Mutating a nanobody against an Actinomycetes YdeI/OmpD-associated protein

The target is a bacteriocin-protection protein (YdeI or OmpD-associated) from Actinomycetes: MTDNALLLADAAAWRAWLAEHHETARDVWLMIAKKNGNATTVTIDEALDEALCHGWIDSHRRAFDGDYYLQRYSPRTRRSPWSSINVAKAEALTAAGRMRPAGRAAIETAKTTGRWPA

The starting nanobody, numbered straight along its chain, was: EVQLVESGGGLVQPGGSLRLSCAASGFTFSSYGMAWFRQAPGKEREGVSGILVLIGRTYYADSVKGRFTISSDNAKNTVYLQMNSLRPEDTAVYYCARTSGGYVDVLDESRMHYWGKGTLVTVSS

Predicted structure:
């Protein structure tokens, strides 16, 4: 049994968890259904979008079984890198009005510490 | 209000069978893990079996594997524990429990947020 893992049906469930826990939790693992099957969980793309909105980021991925994998999420730190892909995602989420205050704070921190690529 | 109501306990001879039911209400049934725990006199409460209702995945303590079967009827918001080949050491109060949020560790007591009152199972000749 994998400690500190969540099985969530959709993006709304993950958003609700982040809204409640993003300031206090050190990390969490999401159990994500593998591609090419029926969607039974929040998708990997949805999970990253919501994480970015709350100032969180993905990291390690771990095997679980033939149908699912585990994806780790944790709060960004002052030293967290910003890839060009994640910058583009964060800009799109901001333009769509989806970025939350914690996500905006993470972006501002990256800009003021020189970690936001030009 | 979240409610978990167990039923189906009773007295049974060794080798017999019982089926426990847990009627759940007050929450979206498919969003949580559900589990059975038991506590024998003088012992710590221990996980028996659990189910991730969203995907139907089941888990069992080693001591009951092959003899007990957990299942759910999502239309009735009910979890069942079929207990076969009962032994005197299965005597305990059996509790239905629901996880906190979507946590998958359904045999870990520390992940349980709501508990039923329990139903007594006595296995005696």
């Amino acid at each position: 049994m994998t400690d500190n893992a969540l099985l969530l049906a959709d993006a709304a469930a993950w958003r609700a968890w982040l809204a409640e826990h993003h300031e206090t939790a050190r990390d969490v693992w999401l159990m994500i259904a593998k591609k090419n099957g029926n969607a039974t969980t929040v998708t990997i793309d949805e999970a990253l979008d919501e994480a970015l909105c709350h100032g969180w980021i993905d990291s390690h991925r771990r095997a679980f079984d033939g149908d699912y994998y585990l994806q780790r999420y944790s709060p960004r730190t002052r030293r967290s890198p910003w890839s060009s892909i994640n910058v583009a995602k964060a800009e799109a989420l901001t333009a769509a009005g989806r970025m939350r205050p914690a996500g905006r704070a993470a972006i501002e921190t990256a800009k003021t510490t020189g970690r936001w690529p030009a | 209000e979240v409610q978990l109501v167990e039923s189906g306990g009773g007295l049974v001879q060794p080798g017999g069978s019982l089926r426990l039911s847990c009627a759940a209400s007050g929450f979206t049934f498919s969003s949580y893990g559900m589990a059975w725990f038991r506590q024998a006199p003088g012992k710590e409460r221990e996980g028996v079996s659990g189910i991730l209702v969203l995907i139907g995945r089941t888990y069992y303590a080693d001591s009951v594997k092959g003899r007990f079967t957990i299942s759910s009827d999502n239309a009735k918001n009910t979890v069942y524990l079929q207990m076969n080949s009962l032994r005197p050491e299965d005597t305990a109060v059996y509790y239905c429990a629901r996880t906190s949020g979507g946590y998958v560790d359904v045999l870990d007591e520390s992940r349980m947020h709501y508990w039923g009152k329990g139903t007594l199972v006595t296995v005696s000749s």

All structures and binding outcomes here were computed, not measured.

The first variant combined G102→I and Y103→H in the binder's CDR3. G102 had made a backbone hydrogen bond with target L7, and Y103 had rested against target N4 and L6. Assessed for binding, the variant was predicted to hold the target far less strongly than the starting design. It could not be placed reliably, so contacts offered no explanation.

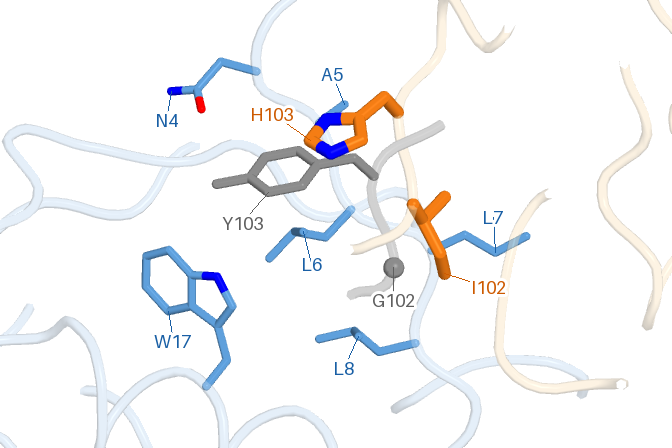
G102→I and Y103→H overlaid on the earlier pose near target N4, L6 and L7, with old side chains gray, new ones orange and target residues blue. Here and below, any dashes link polar atoms that lie close in one sampled model; some don't hold up in repeat predictions, and the text doesn't count them.

Next came G102→W with D105→V, also in CDR3. D105 had touched target M1 and sat near the like-charged target D3. In this model, the pair appeared to leave the binder much worse at binding. W102 kept the backbone bond and reached target L8, A13 and W17, while V105 lay against D3. The added contacts did not explain the loss, though replacing a flexible glycine may have strained the loop.

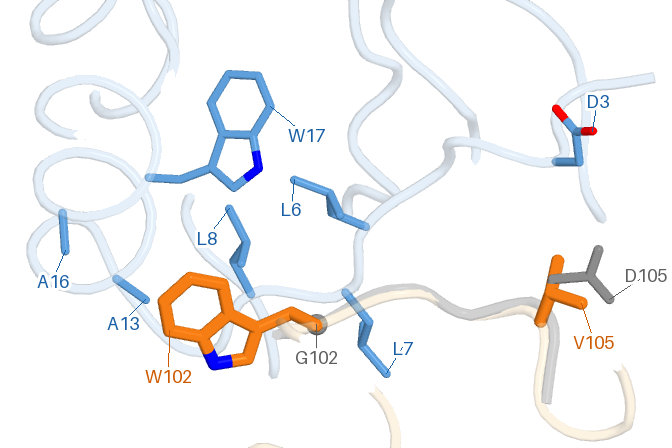
G102→W and D105→V with target D3, L7, L8, A13 and W17.

R57→N in CDR2 was paired with V106→L in CDR3. R57 had formed a salt bridge with target D65 and leaned on target Y68, whereas V106 only grazed target M1. According to the prediction, this variant bound far worse than the running best. No dependable pose emerged. A short, neutral asparagine cannot make that salt bridge, which was one plausible cause.

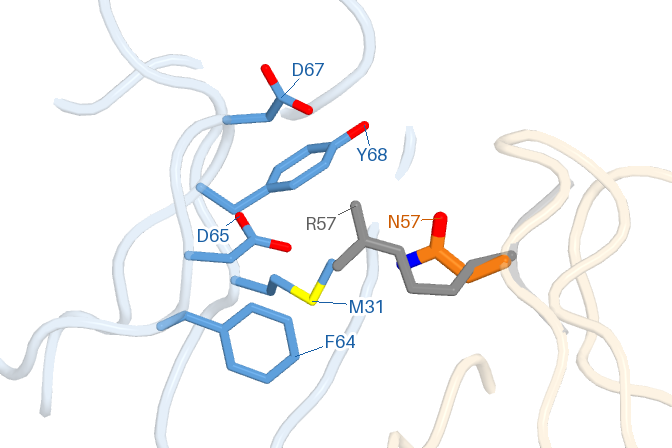
R57→N overlaid on the earlier pose near target D65, D67 and Y68.

G102→V and V106→R changed the glycine bonded to target L7 and the valine at the fringe of target M1. Predicted affinity went down sharply. The binder shifted, bringing V102 against target A5, L6, L7, M31 and F64, while R106 found no steady partner. Binder residues 102 and 104 both lost their backbone bonds, which suggested that greasy contacts were a poor substitute for that pairing.

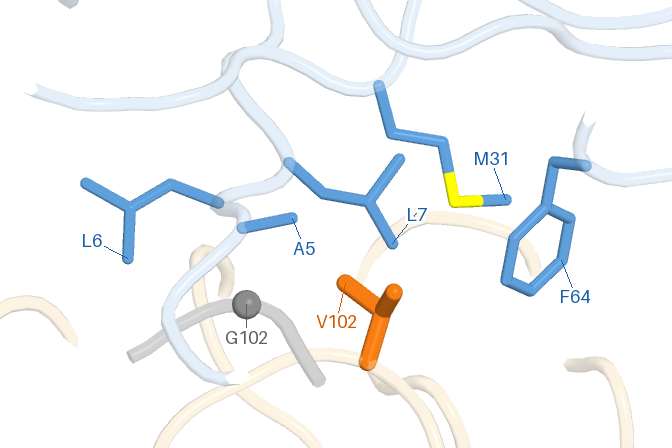
G102→V, with the old binder overlaid on the new pose, near target A5, L6, L7, M31 and F64.

I55→R and Y59→N were both in CDR2, where I55 had contacted target L7 and Y68, and Y59 had contacted target M1. The variant looked like a much worse predicted binder than the running best. Its placement was uncertain, although a long, charged arginine may have fitted poorly beside L7.

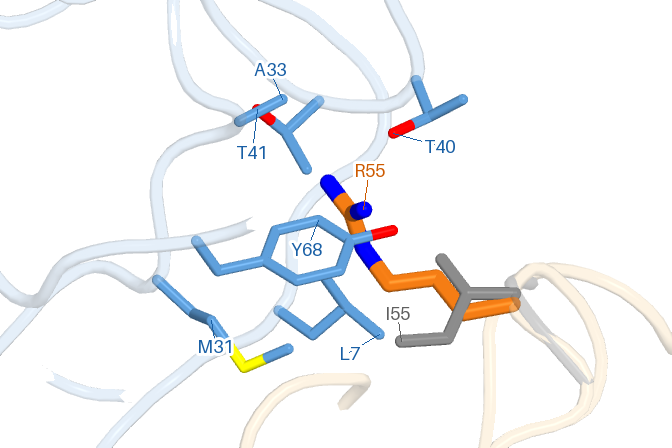
I55→R overlaid on the earlier pose near target L7, T40 and Y68.

L52→H and Y103→H replaced a CDR2 leucine touching target L7 and the tyrosine beside target N4 and L6. Modelled recognition of the target was far poorer than in the running best, and no trustworthy pose was found. Either histidine may have been too polar for the target leucine it faced.

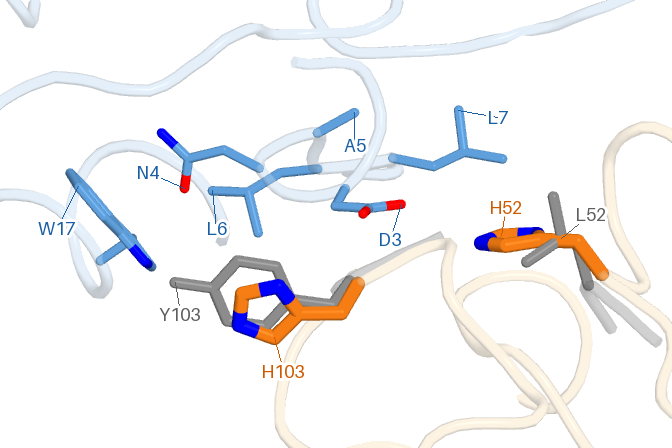
L52→H and Y103→H with target N4, L6 and L7.

Y103→H was then combined with V104→D. Next to the tyrosine's contacts with target N4 and L6, V104 had lain along target A5, L6 and L7 and bonded to the A5 backbone. This variant was predicted to bind far less strongly than the running best and had no reliable pose. Burying a carboxylate among those nonpolar residues would probably be costly, although Y103→H had also featured in other large losses.

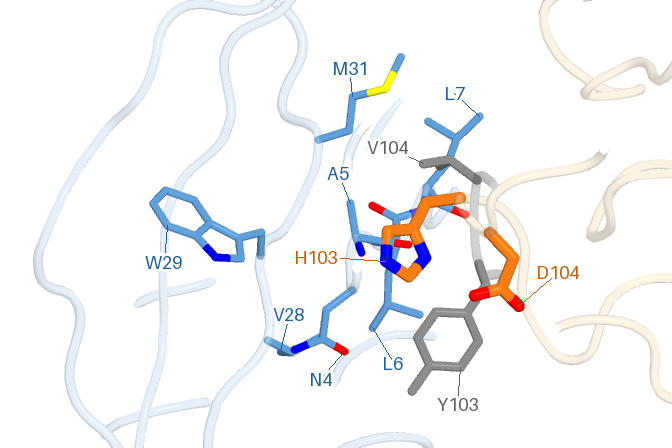
Y103→H and V104→D overlaid on the earlier pose near target A5, L6, L7 and M31.

V104→I and D105→S changed the valine along target A5 to L7 and the aspartate near target M1 and D3. In the model, they appeared to leave the binder better at binding. I104 kept the backbone bond and extended its reach to target T2, M31 and F64, while S105 hydrogen-bonded to the backbone of target T2 and D3. Fuller packing and relief from charge repulsion could both have helped. This became the running best.

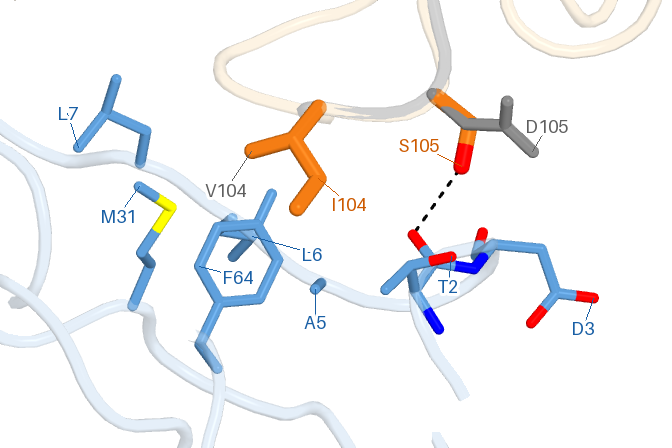
V104→I and D105→S with target T2, D3, A5, L7, M31 and F64.

R57→G and R111→K altered two binder arginines. R57 had paired with target D65, and R111, in CDR3, now bonded to the backbone of target D3. According to the prediction, the variant bound far worse than the running best, with no pose that could be trusted. Glycine cannot form a salt bridge, and lysine lacks arginine's broad hydrogen-bonding head, so either might have mattered.

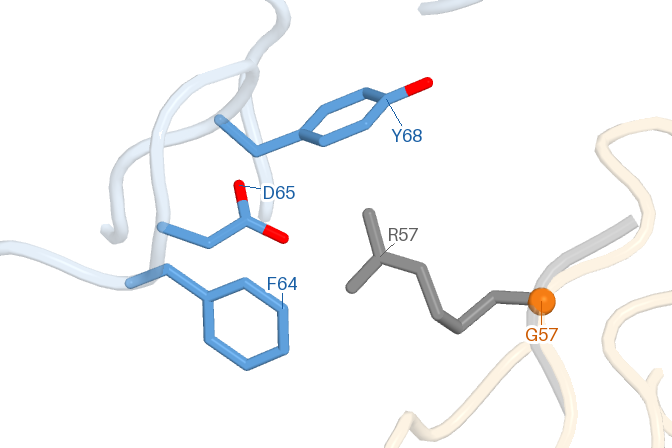
R57→G overlaid on the earlier pose near target F64, D65 and Y68.

G33→A in CDR1 came with I104→L. G33 had no steady target contact, while I104 sat among target T2, A5 to L7, M31 and F64. Predicted affinity fell steeply. A33 stayed clear of the target, L104 kept its contacts except F64, and binder Y103 left target N4. These modest changes hardly explained so large a drop.

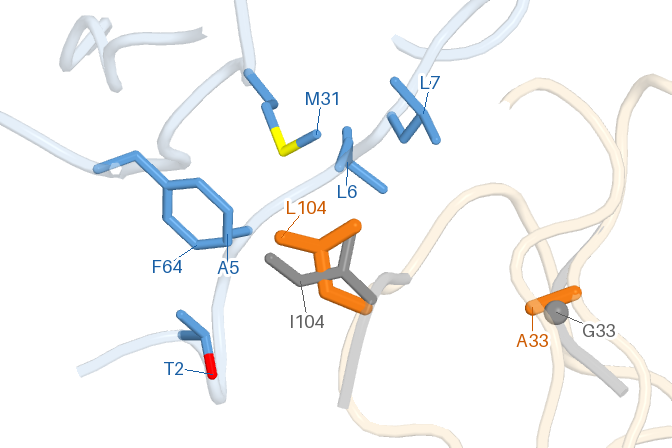
G33→A and I104→L with target A5, L6, L7, M31 and F64.

G101→K gave a side chain to a CDR3 position with no steady contact, and I104→V shortened the residue that reached target M31 and F64. The variant looked like a worse predicted binder than the running best. K101 only brushed target L6, and V104 gave up target T2, M31 and F64. Binder Y103 traded target N4 for a hydrogen bond to target W17. Thinner packing at 104 was a plausible cause, though the lysine may have contributed.

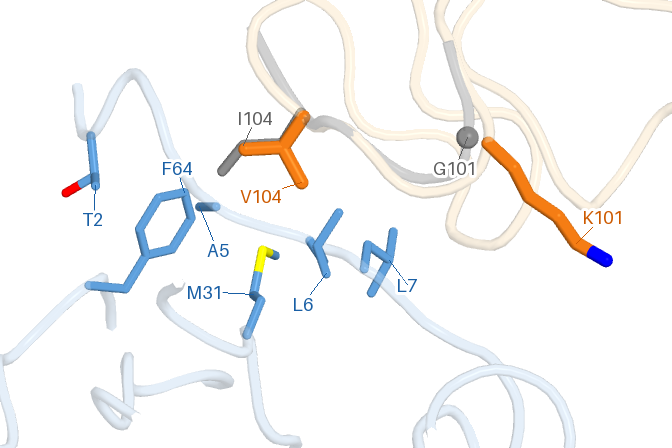
G101→K and I104→V with target T2, L6, M31 and F64.

G101→L and H113→D changed two CDR3 residues that had no steady hold on the target. Modelled recognition was improved over the running best. L101 settled against target L8 and W17, while D113 made no lasting contact. Binder Y103 lost target N4, and S105 its bond to target D3. Covering that hydrophobic patch was the likeliest benefit, though the mutations were not tried separately. Both were carried forward.

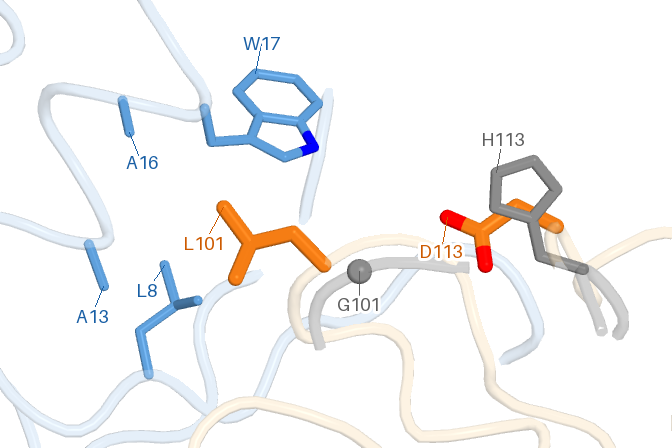
G101→L and H113→D with target L8, A13, A16 and W17.

L54→F in CDR2 was paired with L101→N. L54 had touched target L7 and A9, and L101 target L8 and W17. The variant was predicted to bind much less strongly than the running best. F54 kept the same partners and S105 regained its bond to target D3, but N101 merely skimmed target L6. Uncovering L8 and W17 was the more visible cost.

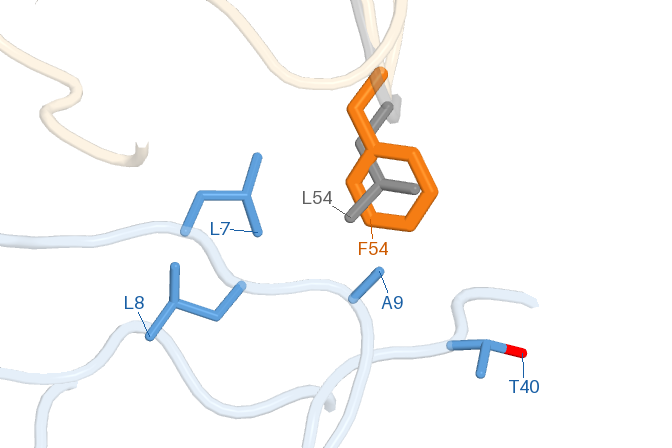
L54→F with target L7, L8, A9 and T40.

L101→V and I104→M exchanged the binder's hydrophobic residues facing target L8 and W17 and target A5 to L7, M31 and F64. In this model, they appeared to leave the binder far worse at binding. V101 only grazed target L6, and M104 lost both F64 and the backbone bond to A5. Reach and shape seemed to matter as well as hydrophobicity.

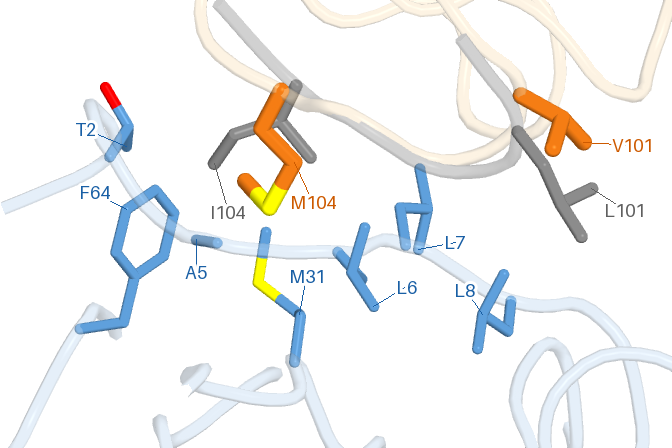
L101→V and I104→M with target A5, L6, L8, M31 and F64.

S31→D in CDR1 came with I55→N. S31 had no steady target contact, and I55 lay against target L7 and Y68. According to the prediction, the variant bound better than the running best. N55 stayed against L7 and hydrogen-bonded to Y68, while D31 lightly touched target A9 and A13. Binder R57 gained a salt bridge to target D67 and contact with Y68, and Y103 settled against target W17, although I104 lost target F64. A small amide may have suited this partly polar edge, but its effect was not isolated. This became the running best.

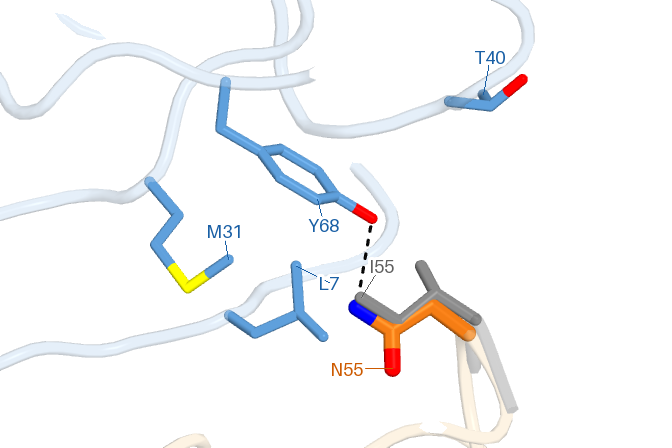
I55→N with target L7, M31, T40 and Y68.

M34→I changed a CDR1 residue with no steady target contact, and R111→G removed a side chain bonded to target N4 and the D3 backbone. Predicted affinity went down a long way. Neither new residue engaged the target. Binder N55 lost target L7, and Y103 lost target L6 and its hydrogen bond to W17. R111 may have steadied the wider interface, though M34→I could also have disturbed the fold.

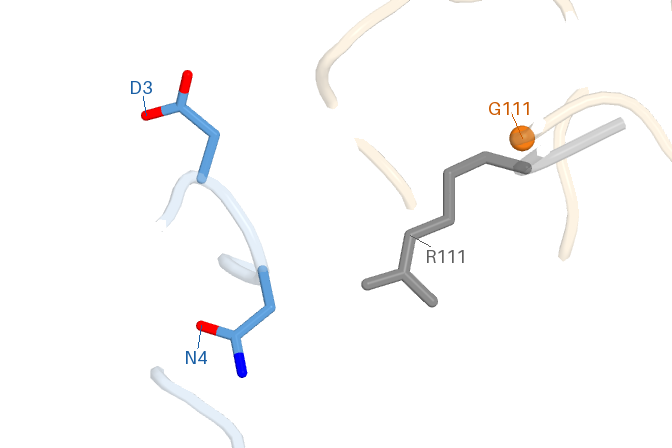
R111→G with target D3 and N4.

Y103→P and R111→K replaced the tyrosine that touched target L6 and bonded to W17, and the arginine holding target D3 and N4. The variant looked like a far worse predicted binder than the running best and could not be positioned reliably. Proline removes the aromatic ring and constrains the backbone, either of which could have upset CDR3.

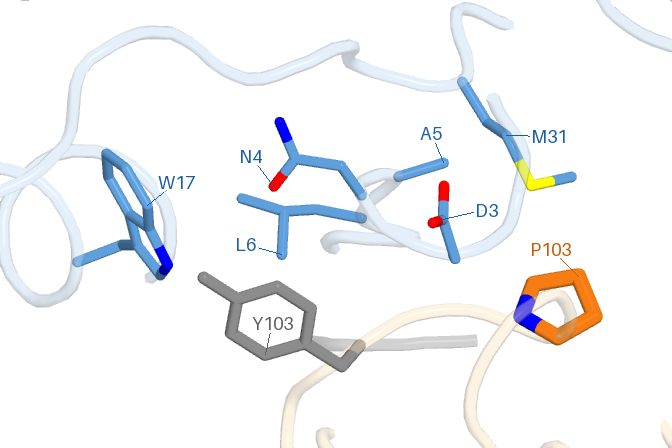
Y103→P overlaid on the earlier pose near target N4, L6 and W17.

G102→M and D113→A changed the glycine bonded to target L7 and an aspartate with no steady target contact. Modelled recognition was much poorer than in the running best. M102 kept the backbone bond and touched target L7 and L8, A113 stayed out of contact, and I104 regained target F64. However, binder L101 lost a contact with target A16, and Y103 no longer lay against W17. The methionine may have crowded its neighbors, or D113 may have had an indirect role.

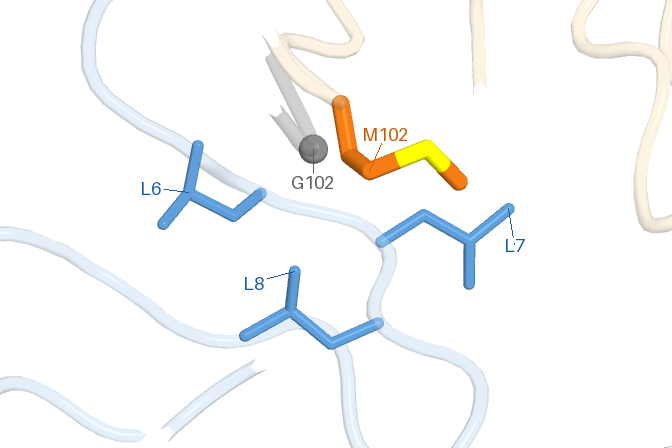
G102→M with target L6, L7 and L8.

The best design overall carried S31→D, I55→N, G101→L, V104→I, D105→S and H113→D. It had a confidently modelled interface and was predicted to bind far better than the start. Its sequence was: EVQLVESGGGLVQPGGSLRLSCAASGFTFSDYGMAWFRQAPGKEREGVSGILVLNGRTYYADSVKGRFTISSDNAKNTVYLQMNSLRPEDTAVYYCARTSLGYISVLDESRMDYWGKGTLVTVSS

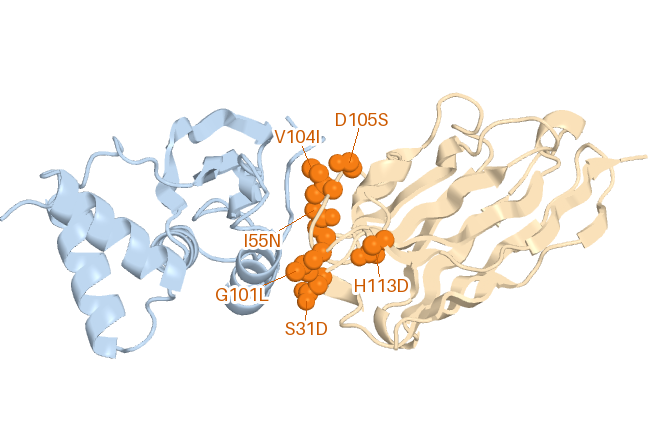
The final complex, with the target pale blue, the binder pale orange and side chains that differ from the start as orange spheres.

Since mutations always came in pairs, single-position preferences remain inferences. The predictions favored a CDR3 running along the target's N-terminal segment, with backbone bonds from binder G102 to target L7 and from I104 to target A5. Around these they favored leucine at 101 against target L8, A16 and W17, tyrosine at 103 against L6 and W17, isoleucine at 104 reaching M31, and a small, neutral serine at 105 beside T2 and D3.

In CDR2, they favored leucines at 52 and 54 against target L7, asparagine at 55 bonding to Y68, and arginine at 57 for the acidic D65 and D67. Arginine at 111 held target D3 and N4. The best design also had aspartates at 31 and 113, though contacts did little to explain them.

The predictions argued against a bulky side chain at 102, replacing Y103 or either arginine, shorter or polar residues in place of L101, and charge or a different shape at 104. Extra contacts were not enough on their own, and the favored designs added them while keeping the backbone pairing intact.